Client: The target is the ribonuclease VapC from Bacteroidota: MNEPLLFDTSVWIDFLNKKSTPGADLLERYILSDDQIYLTPTILQEILQGIRDDAKYEQTKDTLAYFNVLDLPPVQAAIGAADLYRTLRKKGTTIRKSNDCLIAYYALEFSITLVHNDSDFDQIEQYTDLKVWSF
The starting nanobody is: QVQLAETGGGLVQPGGARTLSCAASESIYGFFRLGWYRQAPGKPRELVAEIYVMGVEKYGDSLKGRFTISRDNAANTVNLQMNNLAPEDTALYYCNARLRVNGVSRDYWGQGTQVTVSS

In silico complex, binder last:
């Protein structure tokens, strides 16, 4: 069994669009090996809201339910993400996507390694204990 | 208890086509992997095709392009389209479903359906 991984939205989108990227290829390998794959509620929302075709939306929604979704009290997560954003700003780093702080907060709280294709997470890793997958 | 029933076998002429169907007694939405395997007399069982959650497909050596796996969640079936059949494809074809129950993988097998490609 390989370590559990949290796959960020950009990796899921590349995978679903059949784009070959290191993250999408890793996700495919995790599926084939039945290794532990995680999402957050925010990642789930971002994946699903981007699907325009109703049939594809329903299929993706049902199959994503197979994977594990990290669960935190939503007010705790909101406050934690806001604190993270403010801390990074005080260190001179402004995260472009506010959802990335929320996703990072989930990864930090569960000590789970994040697979991503978004430089925001590299910046967050620089100032936190966030674990980011190295390719 | 999941039960699988294969249909679509029989005698086929070389170069012909055939679709095998595997009907499941329960919904296949939650199954991690669905697959087709075959065993010819005197040979070990081999992978024909597998379809994983999120639609990832895997094929046995030299079968991709001639054989196509699909699932029909509404009909609760996993199907195998076989094209350009040759005598070497003669085998008993088995359906398999794998799911995870409380962290343990469980496999369910059908009884098999015979495909015979005449010379």
């Amino acid at each position: 069994m390989n370590e559990p991984l949290l796959f960020d939205t950009s990796v899921w989108i590349d995978f679903l669009n059949k784009k070959s990227t290191p993250g999408a290829d890793l996700l495919e390998r995790y599926i084939l090996s039945d290794d532990q794959i995680y999402l957050t509620p925010t990642i789930l929302q971002e994946i699903l809201q981007g699907i325009r075709d109703d049939a594809k939306y329903e299929q993706t929604k049902d199959t994503l339910a197979y994977f594990n979704v990290l669960d935190l009290p939503p007010v705790q997560a909101a406050i934690g993400a806001a604190d993270l954003y403010r801390t990074l700003r005080k260190k001179g780093t402004t995260i472009r996507k506010s959802n990335d702080c929320l996703i990072a907060y989930y990864a930090l709280e569960f000590s789970i390694t994040l697979v991503h294709n978004d430089s925001d997470f590299d910046q967050i890793e620089q100032y936190t204990d966030l674990k980011v997958w190295s390719f | 208890q999941v039960q699988l029933a294969e249909t679509g076998g029989g005698l086929v002429q070389p170069g012909g086509a055939r679709t095998l169907s595997c009907a499941a007694s329960e919904s296949i939405y939650g199954f991690f992997r669905l697959g087709w395997y075959r065993q010819a007399p005197g040979k070990p069982r081999e992978l024909v095709a597998e379809i994983y959650v999120m639609g990832v497909e895997k094929y046995g050596d030299s079968l991709k392009g001639r054989f196509t796996i699909s699932r029909d969640n509404a009909a609760n079936t996993v199907n195998l389209q076989m094209n350009n059949l040759a005598p070497e494809d003669t085998a008993l074809y088995y359906c398999n479903a794998r799911l995870r129950v409380n962290g343990v993988s469980r496999d369910y097998w059908g009884q098999g359906t015979q495909v015979t490609v005449s010379s």
How does it sit?

Consultant: Numbering runs sequentially along each chain. The binder's CDR2 loop lays Tyr52, Val53, Met54 and Val56 on a largely hydrophobic target patch that includes Phe15, Ile31, Leu32 and Phe67. In CDR1, Tyr29 meets target Asp62, and Phe32 meets target Ile31, Asp34 and Tyr66. Arg100 in CDR3 forms a salt bridge with target Asp34. All structures and outcomes here are computed predictions, with nothing measured in a lab.

Client: What happens on changing the binder's tyrosine 29 to phenylalanine, phenylalanine 32 to asparagine and arginine 100 to lysine?

Consultant: The modelled interaction is essentially unchanged, so the parent sequence, the best so far, stays. Phe29 adds target Thr63, Asn32 loses target Ile31, and Lys100 keeps the salt bridge. The gain and loss may offset each other.

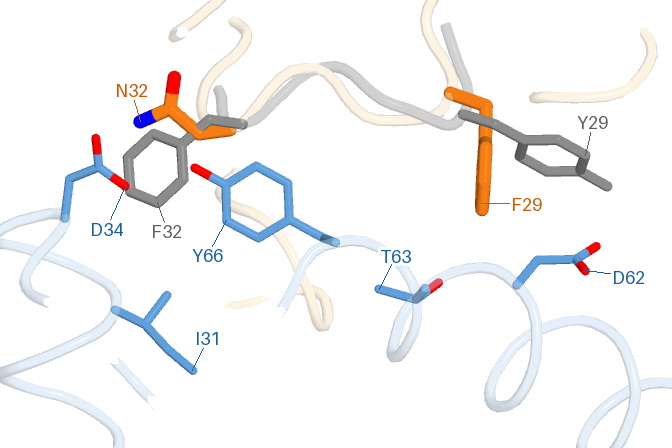
Phenylalanine 32 to asparagine and tyrosine 29 to phenylalanine, with old side chains gray, new ones orange, and target Ile31, Asp34, Asp62, Thr63 and Tyr66 blue. Here and below, any dashes link polar atoms that lie close in one sampled model; some don't hold up in repeat predictions, and the text doesn't count them.

Client: And phenylalanine 32 to tryptophan, tyrosine 52 to arginine and valine 53 to threonine?

Consultant: The calculation disfavors them and yields no reliable placement. Positions 52 and 53 cover hydrophobic target residues in the parent sequence, so added charge and polarity may suit them poorly.

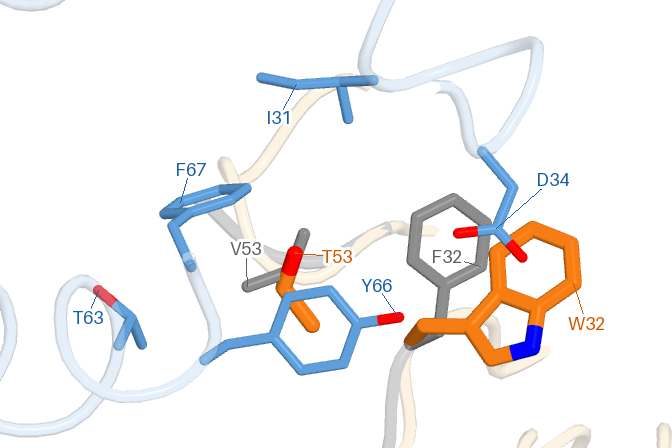
Valine 53 to threonine and phenylalanine 32 to tryptophan, overlaid on the earlier pose, with target Ile31, Tyr66 and Phe67.

Client: What about phenylalanine 32 to tyrosine with tyrosine 52 to leucine?

Consultant: That is expected to be a weaker binder, and its position is uncertain. Losing the ring against target Ile31 and Leu32 could matter, as could the new hydroxyl at 32.

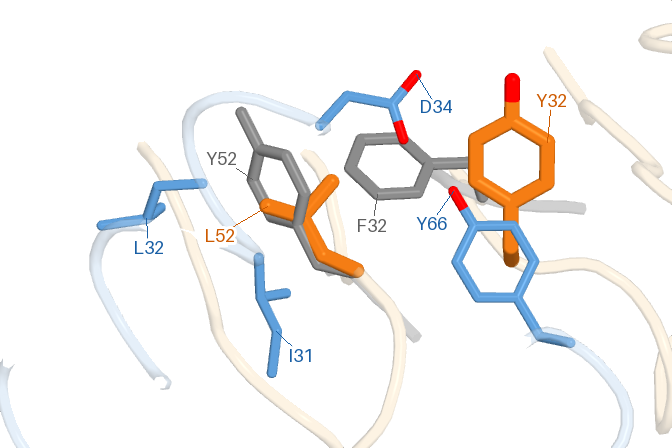
Phenylalanine 32 to tyrosine and tyrosine 52 to leucine, with target Ile31, Leu32, Asp34 and Tyr66.

Client: Phenylalanine 32 to tyrosine, tyrosine 52 to methionine and arginine 100 to lysine?

Consultant: The modelled interaction gets weaker, with no dependable contacts to read. As in the previous round, 32 gains a hydroxyl and 52 loses its ring, so those effects remain entangled.

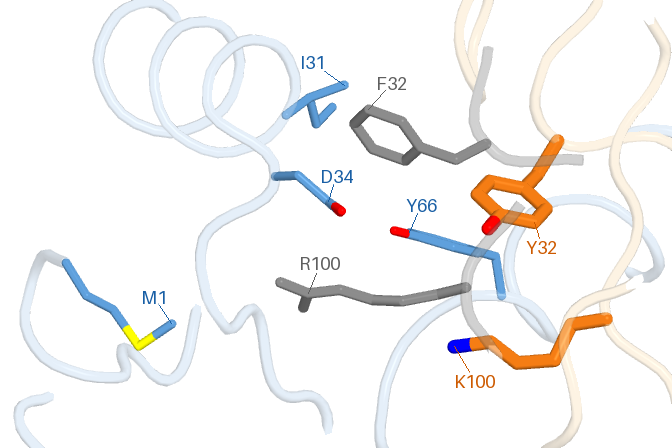
Phenylalanine 32 to tyrosine and arginine 100 to lysine, with target Ile31, Asp34 and Tyr66.

Client: How about methionine 54 to phenylalanine and arginine 100 to histidine?

Consultant: This is expected to be a much stronger binder and becomes the parent sequence. Phe54 keeps target Phe15, Thr63, Leu64 and Phe67, gives up Ile31, and reaches Trp12 and Leu16. A broad, rigid ring plausibly fills this hydrophobic pocket better. His100 trades the salt bridge for packing and a hydrogen bond with target Tyr66, while binder Val53 shifts to target Thr63. Either substitution could contribute.

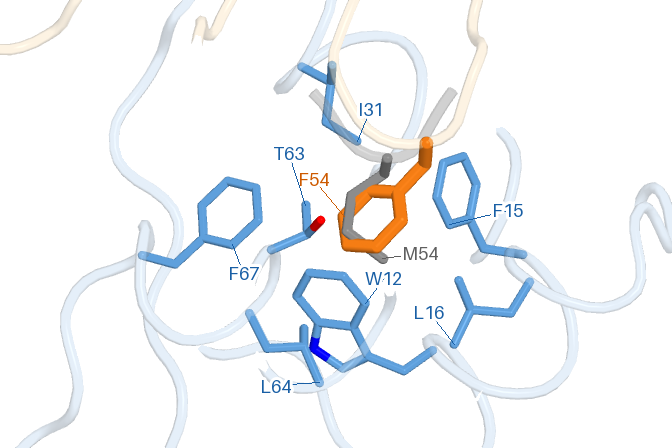
Methionine 54 to phenylalanine, among target Trp12, Phe15, Leu16 and Phe67.

Client: And phenylalanine 54 to methionine with serine 105 to glycine?

Consultant: The pair is strongly disfavored by the calculation, leaving no trustworthy pose. It removes both the pocket's ring and Ser105's hydrogen bond to target Asp34, and either loss may be costly.

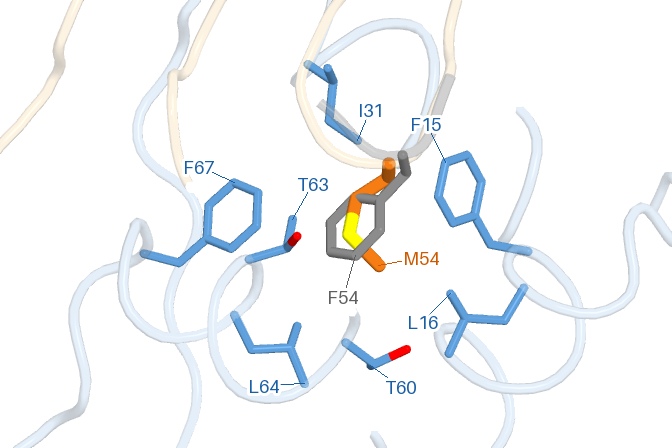
Phenylalanine 54 to methionine, near target Phe15, Leu16 and Phe67.

Client: Tyrosine 29 to asparagine, phenylalanine 54 to valine and histidine 100 to threonine?

Consultant: The modelled interaction gets far weaker, and the placement is unclear. All three side chains shrink, probably surrendering contact with target Gln59 and Asp62, the pocket, and Tyr66, respectively.

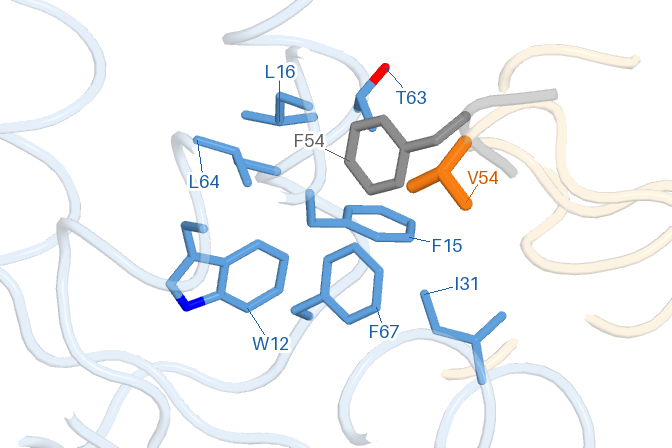
Phenylalanine 54 to valine, with target Trp12, Phe15, Leu16 and Phe67.

Client: What of tyrosine 52 to phenylalanine and histidine 100 to glutamate?

Consultant: A weaker binder is expected. Both positions keep their packing, but 52 loses its hydrogen bond to the target's Leu32 backbone, and 100 loses its bond to Tyr66. Glutamate may also be repelled by target Asp34.

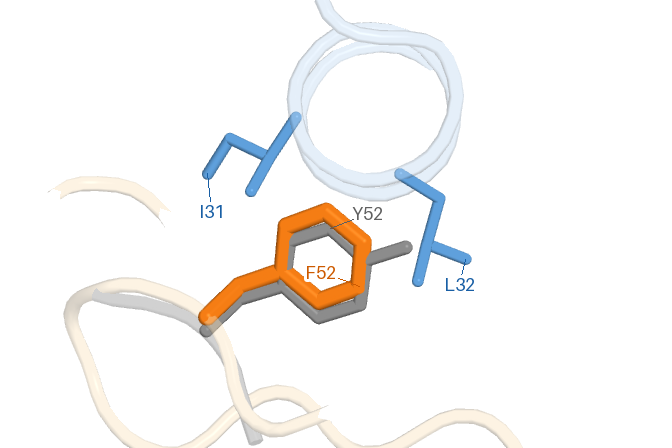
Tyrosine 52 to phenylalanine, beside target Ile31 and Leu32.

Client: Glycine 30 to arginine, tyrosine 52 to methionine and valine 53 to threonine?

Consultant: The calculation heavily disfavors these and cannot settle on an arrangement. Arginine might crowd target Tyr66, which Gly30 only grazes, while methionine lacks Tyr52's ring and hydrogen-bonding hydroxyl.

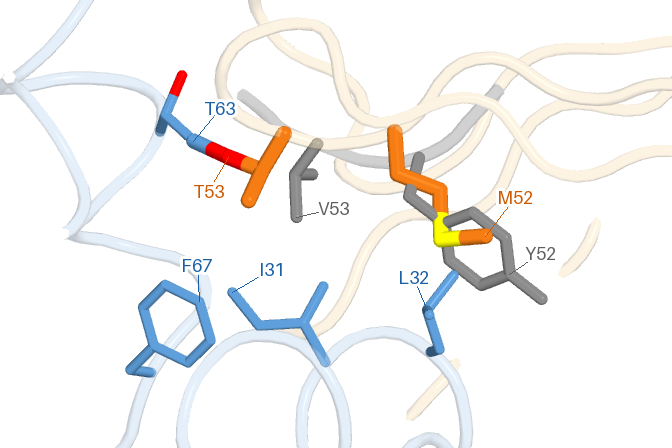
Valine 53 to threonine and tyrosine 52 to methionine, with target Ile31, Leu32, Thr63 and Phe67.

Client: What does phenylalanine 54 to tyrosine do?

Consultant: It makes the modelled interaction much weaker, with no credible pose. The only addition is a hydroxyl, which suggests that, as this parent sequence sits, the pocket accommodates a polar tip poorly.

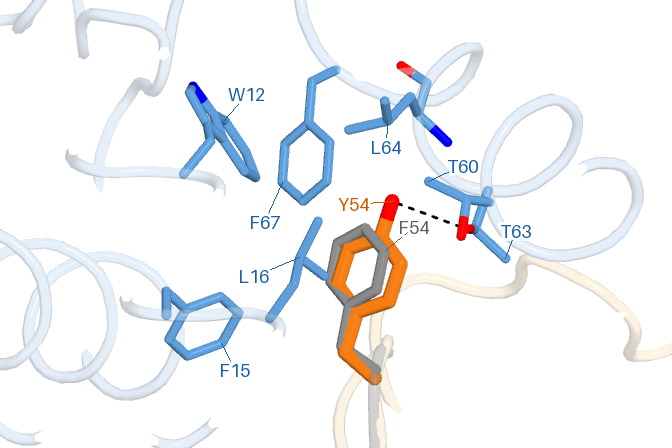
Phenylalanine 54 to tyrosine, among target Trp12, Phe15, Thr63 and Leu64.

Client: And valine 56 to leucine?

Consultant: The calculation favors it, and it joins the parent sequence. Leu56 keeps target Phe15, Glu28 and Leu32 and adds Ile31, so its extra length seems to complete the hydrophobic packing. Binder Phe54 also exchanges target Leu64 for Ile31.

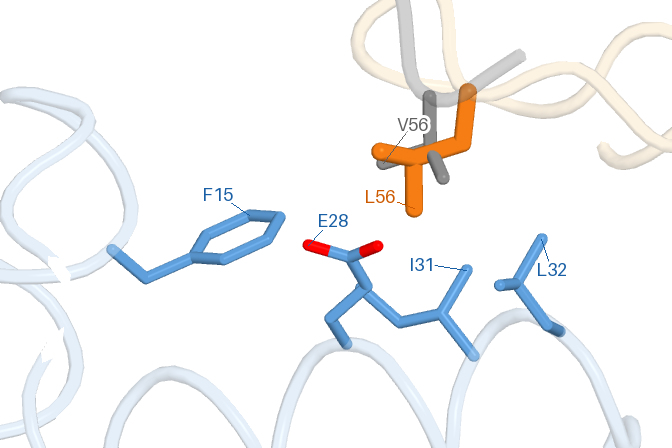
Valine 56 to leucine, with target Phe15, Glu28, Ile31 and Leu32.

Client: Tyrosine 29 to asparagine, valine 53 to tyrosine and lysine 58 to tyrosine?

Consultant: That is expected to be a far weaker binder, and no clear pose emerges. Tyrosine may be too bulky where Val53 meets target Thr63. Tyr29's packing and Lys58's hydrogen bond to the target's Leu32 backbone are also at risk.

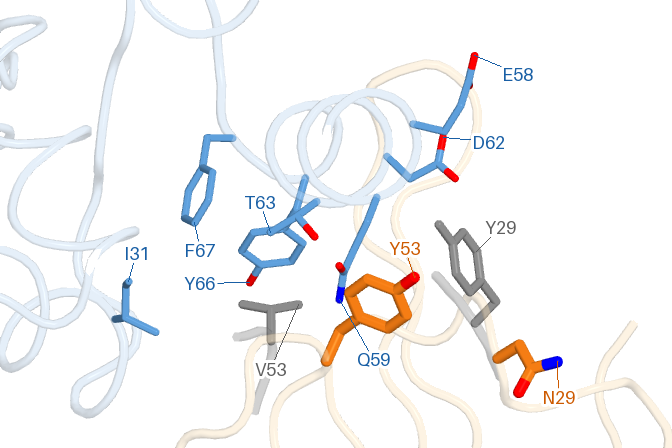
Valine 53 to tyrosine and tyrosine 29 to asparagine, with target Gln59, Asp62, Thr63 and Tyr66.

Client: How about glycine 30 to asparagine, tyrosine 52 to phenylalanine and glutamate 57 to leucine?

Consultant: The modelled interaction gets stronger, and all three carry forward, though the contacts do not explain why. Asn30 keeps a backbone hydrogen bond to target Tyr66, Phe52 keeps its packing but loses a hydrogen bond, and position 57 still only brushes target Leu32. Binder Tyr29 loses target Asp62.

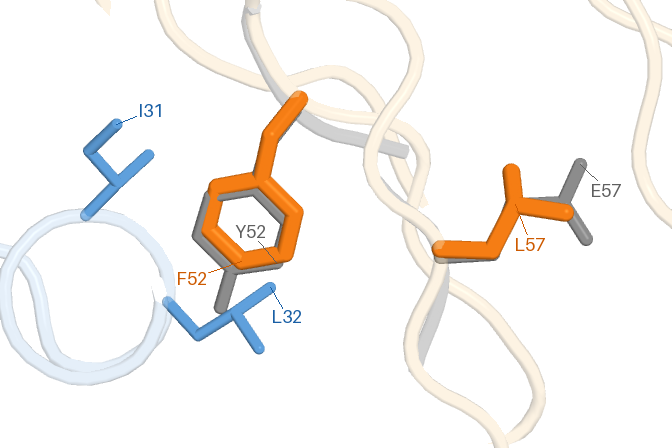
Tyrosine 52 to phenylalanine and glutamate 57 to leucine, with target Ile31 and Leu32.

Client: Phenylalanine 52 to methionine with arginine 98 to asparagine?

Consultant: These are disfavored by the calculation. Met52 still touches target Ile31 and Leu32, but Asn98 forfeits a salt bridge to target Asp34. Binder Phe32 and His100 lose that aspartate too, and a new bridge from binder Arg33 apparently does not compensate.

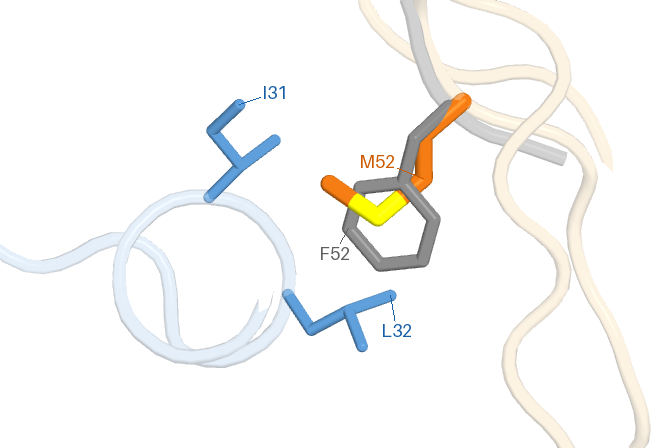
Phenylalanine 52 to methionine, beside target Ile31 and Leu32.

Client: Phenylalanine 54 to tyrosine, histidine 100 to lysine and valine 101 to tyrosine?

Consultant: This is expected to be a stronger binder and becomes the parent sequence. Tyr54 loses target Trp12 but hydrogen bonds to Thr63 and, through its backbone, Lys18. Lys100 forms a salt bridge with target Asp34, Tyr101 gains target Ala65, and binder Asn102 and Gly103 pair with the target backbone at Ala65 and Tyr66. Since Tyr54 alone is strongly disfavored in an earlier parent sequence, its fit probably depends on the surrounding substitutions.

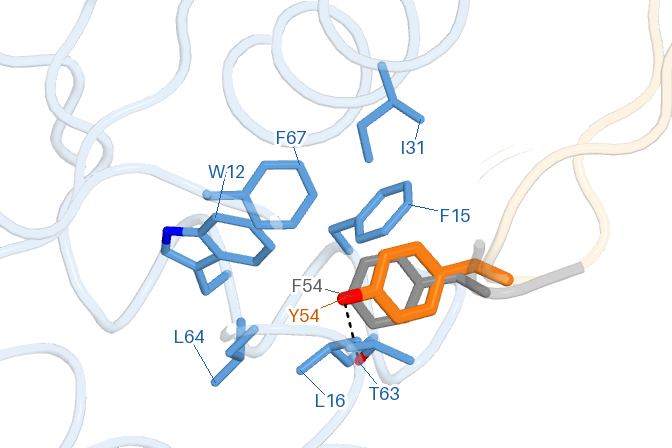
Phenylalanine 54 to tyrosine, with target Phe15, Leu16, Ile31, Thr63 and Phe67.

Client: And phenylalanine 32 to arginine, leucine 57 to isoleucine and glycine 103 to valine?

Consultant: The modelled interaction gets much weaker, and the pose is unreliable. Arginine puts charge where a ring lies against target Ile31, Tyr66 and Phe67, and valine may distort the backbone pairing that Gly103 makes.

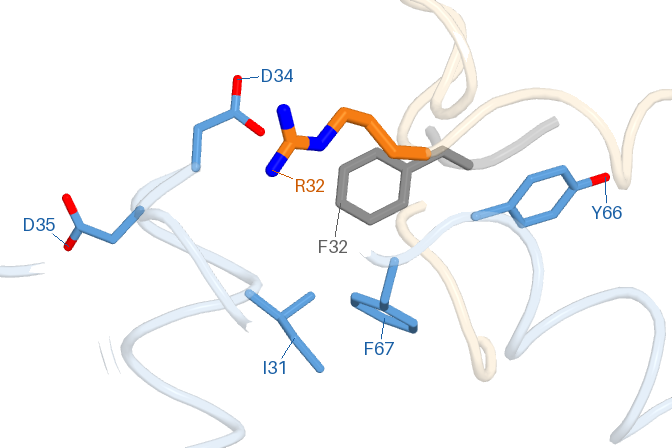
Phenylalanine 32 to arginine, with target Ile31, Asp34, Tyr66 and Phe67.

Client: Which design comes out best?

Consultant: The one from the fifteenth round, expected to be a much stronger binder than the start. It carries Asn30, Phe52, Tyr54, Leu56, Leu57, Lys100 and Tyr101: QVQLAETGGGLVQPGGARTLSCAASESIYNFFRLGWYRQAPGKPRELVAEIFVYGLLKYGDSLKGRFTISRDNAANTVNLQMNNLAPEDTALYYCNARLKYNGVSRDYWGQGTQVTVSS

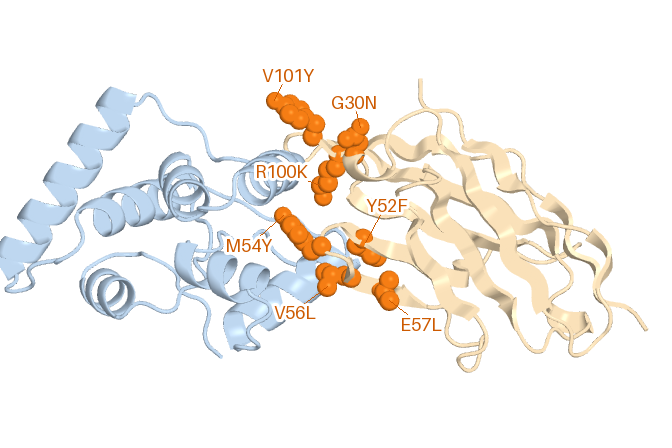
The whole final complex, target pale blue and binder pale orange, with side chains that differ from the start as orange spheres.

Client: So what does this target want from a binder?

Consultant: The predictions favor a hydrophobic CDR2 over target Phe15, Leu16, Ile31, Leu32 and Phe67, with an aromatic ring at 52, valine at 53, leucine at 56 and another ring at 54. That ring can be phenylalanine, or tyrosine in a setting where it finds a hydrogen bond. Around this core, they favor binder Tyr29 and Phe32, positive side chains at 98 and 100 facing target Asp34, and CDR3 backbone pairing with target Ala65 and Tyr66.

They disfavor designs that remove the ring at 52 or 54, put threonine or tyrosine at 53, place arginine at 32 or glutamate at 100, or give up Arg98 or Gly103. Those substitutions all come in combinations, so each one's share remains an inference.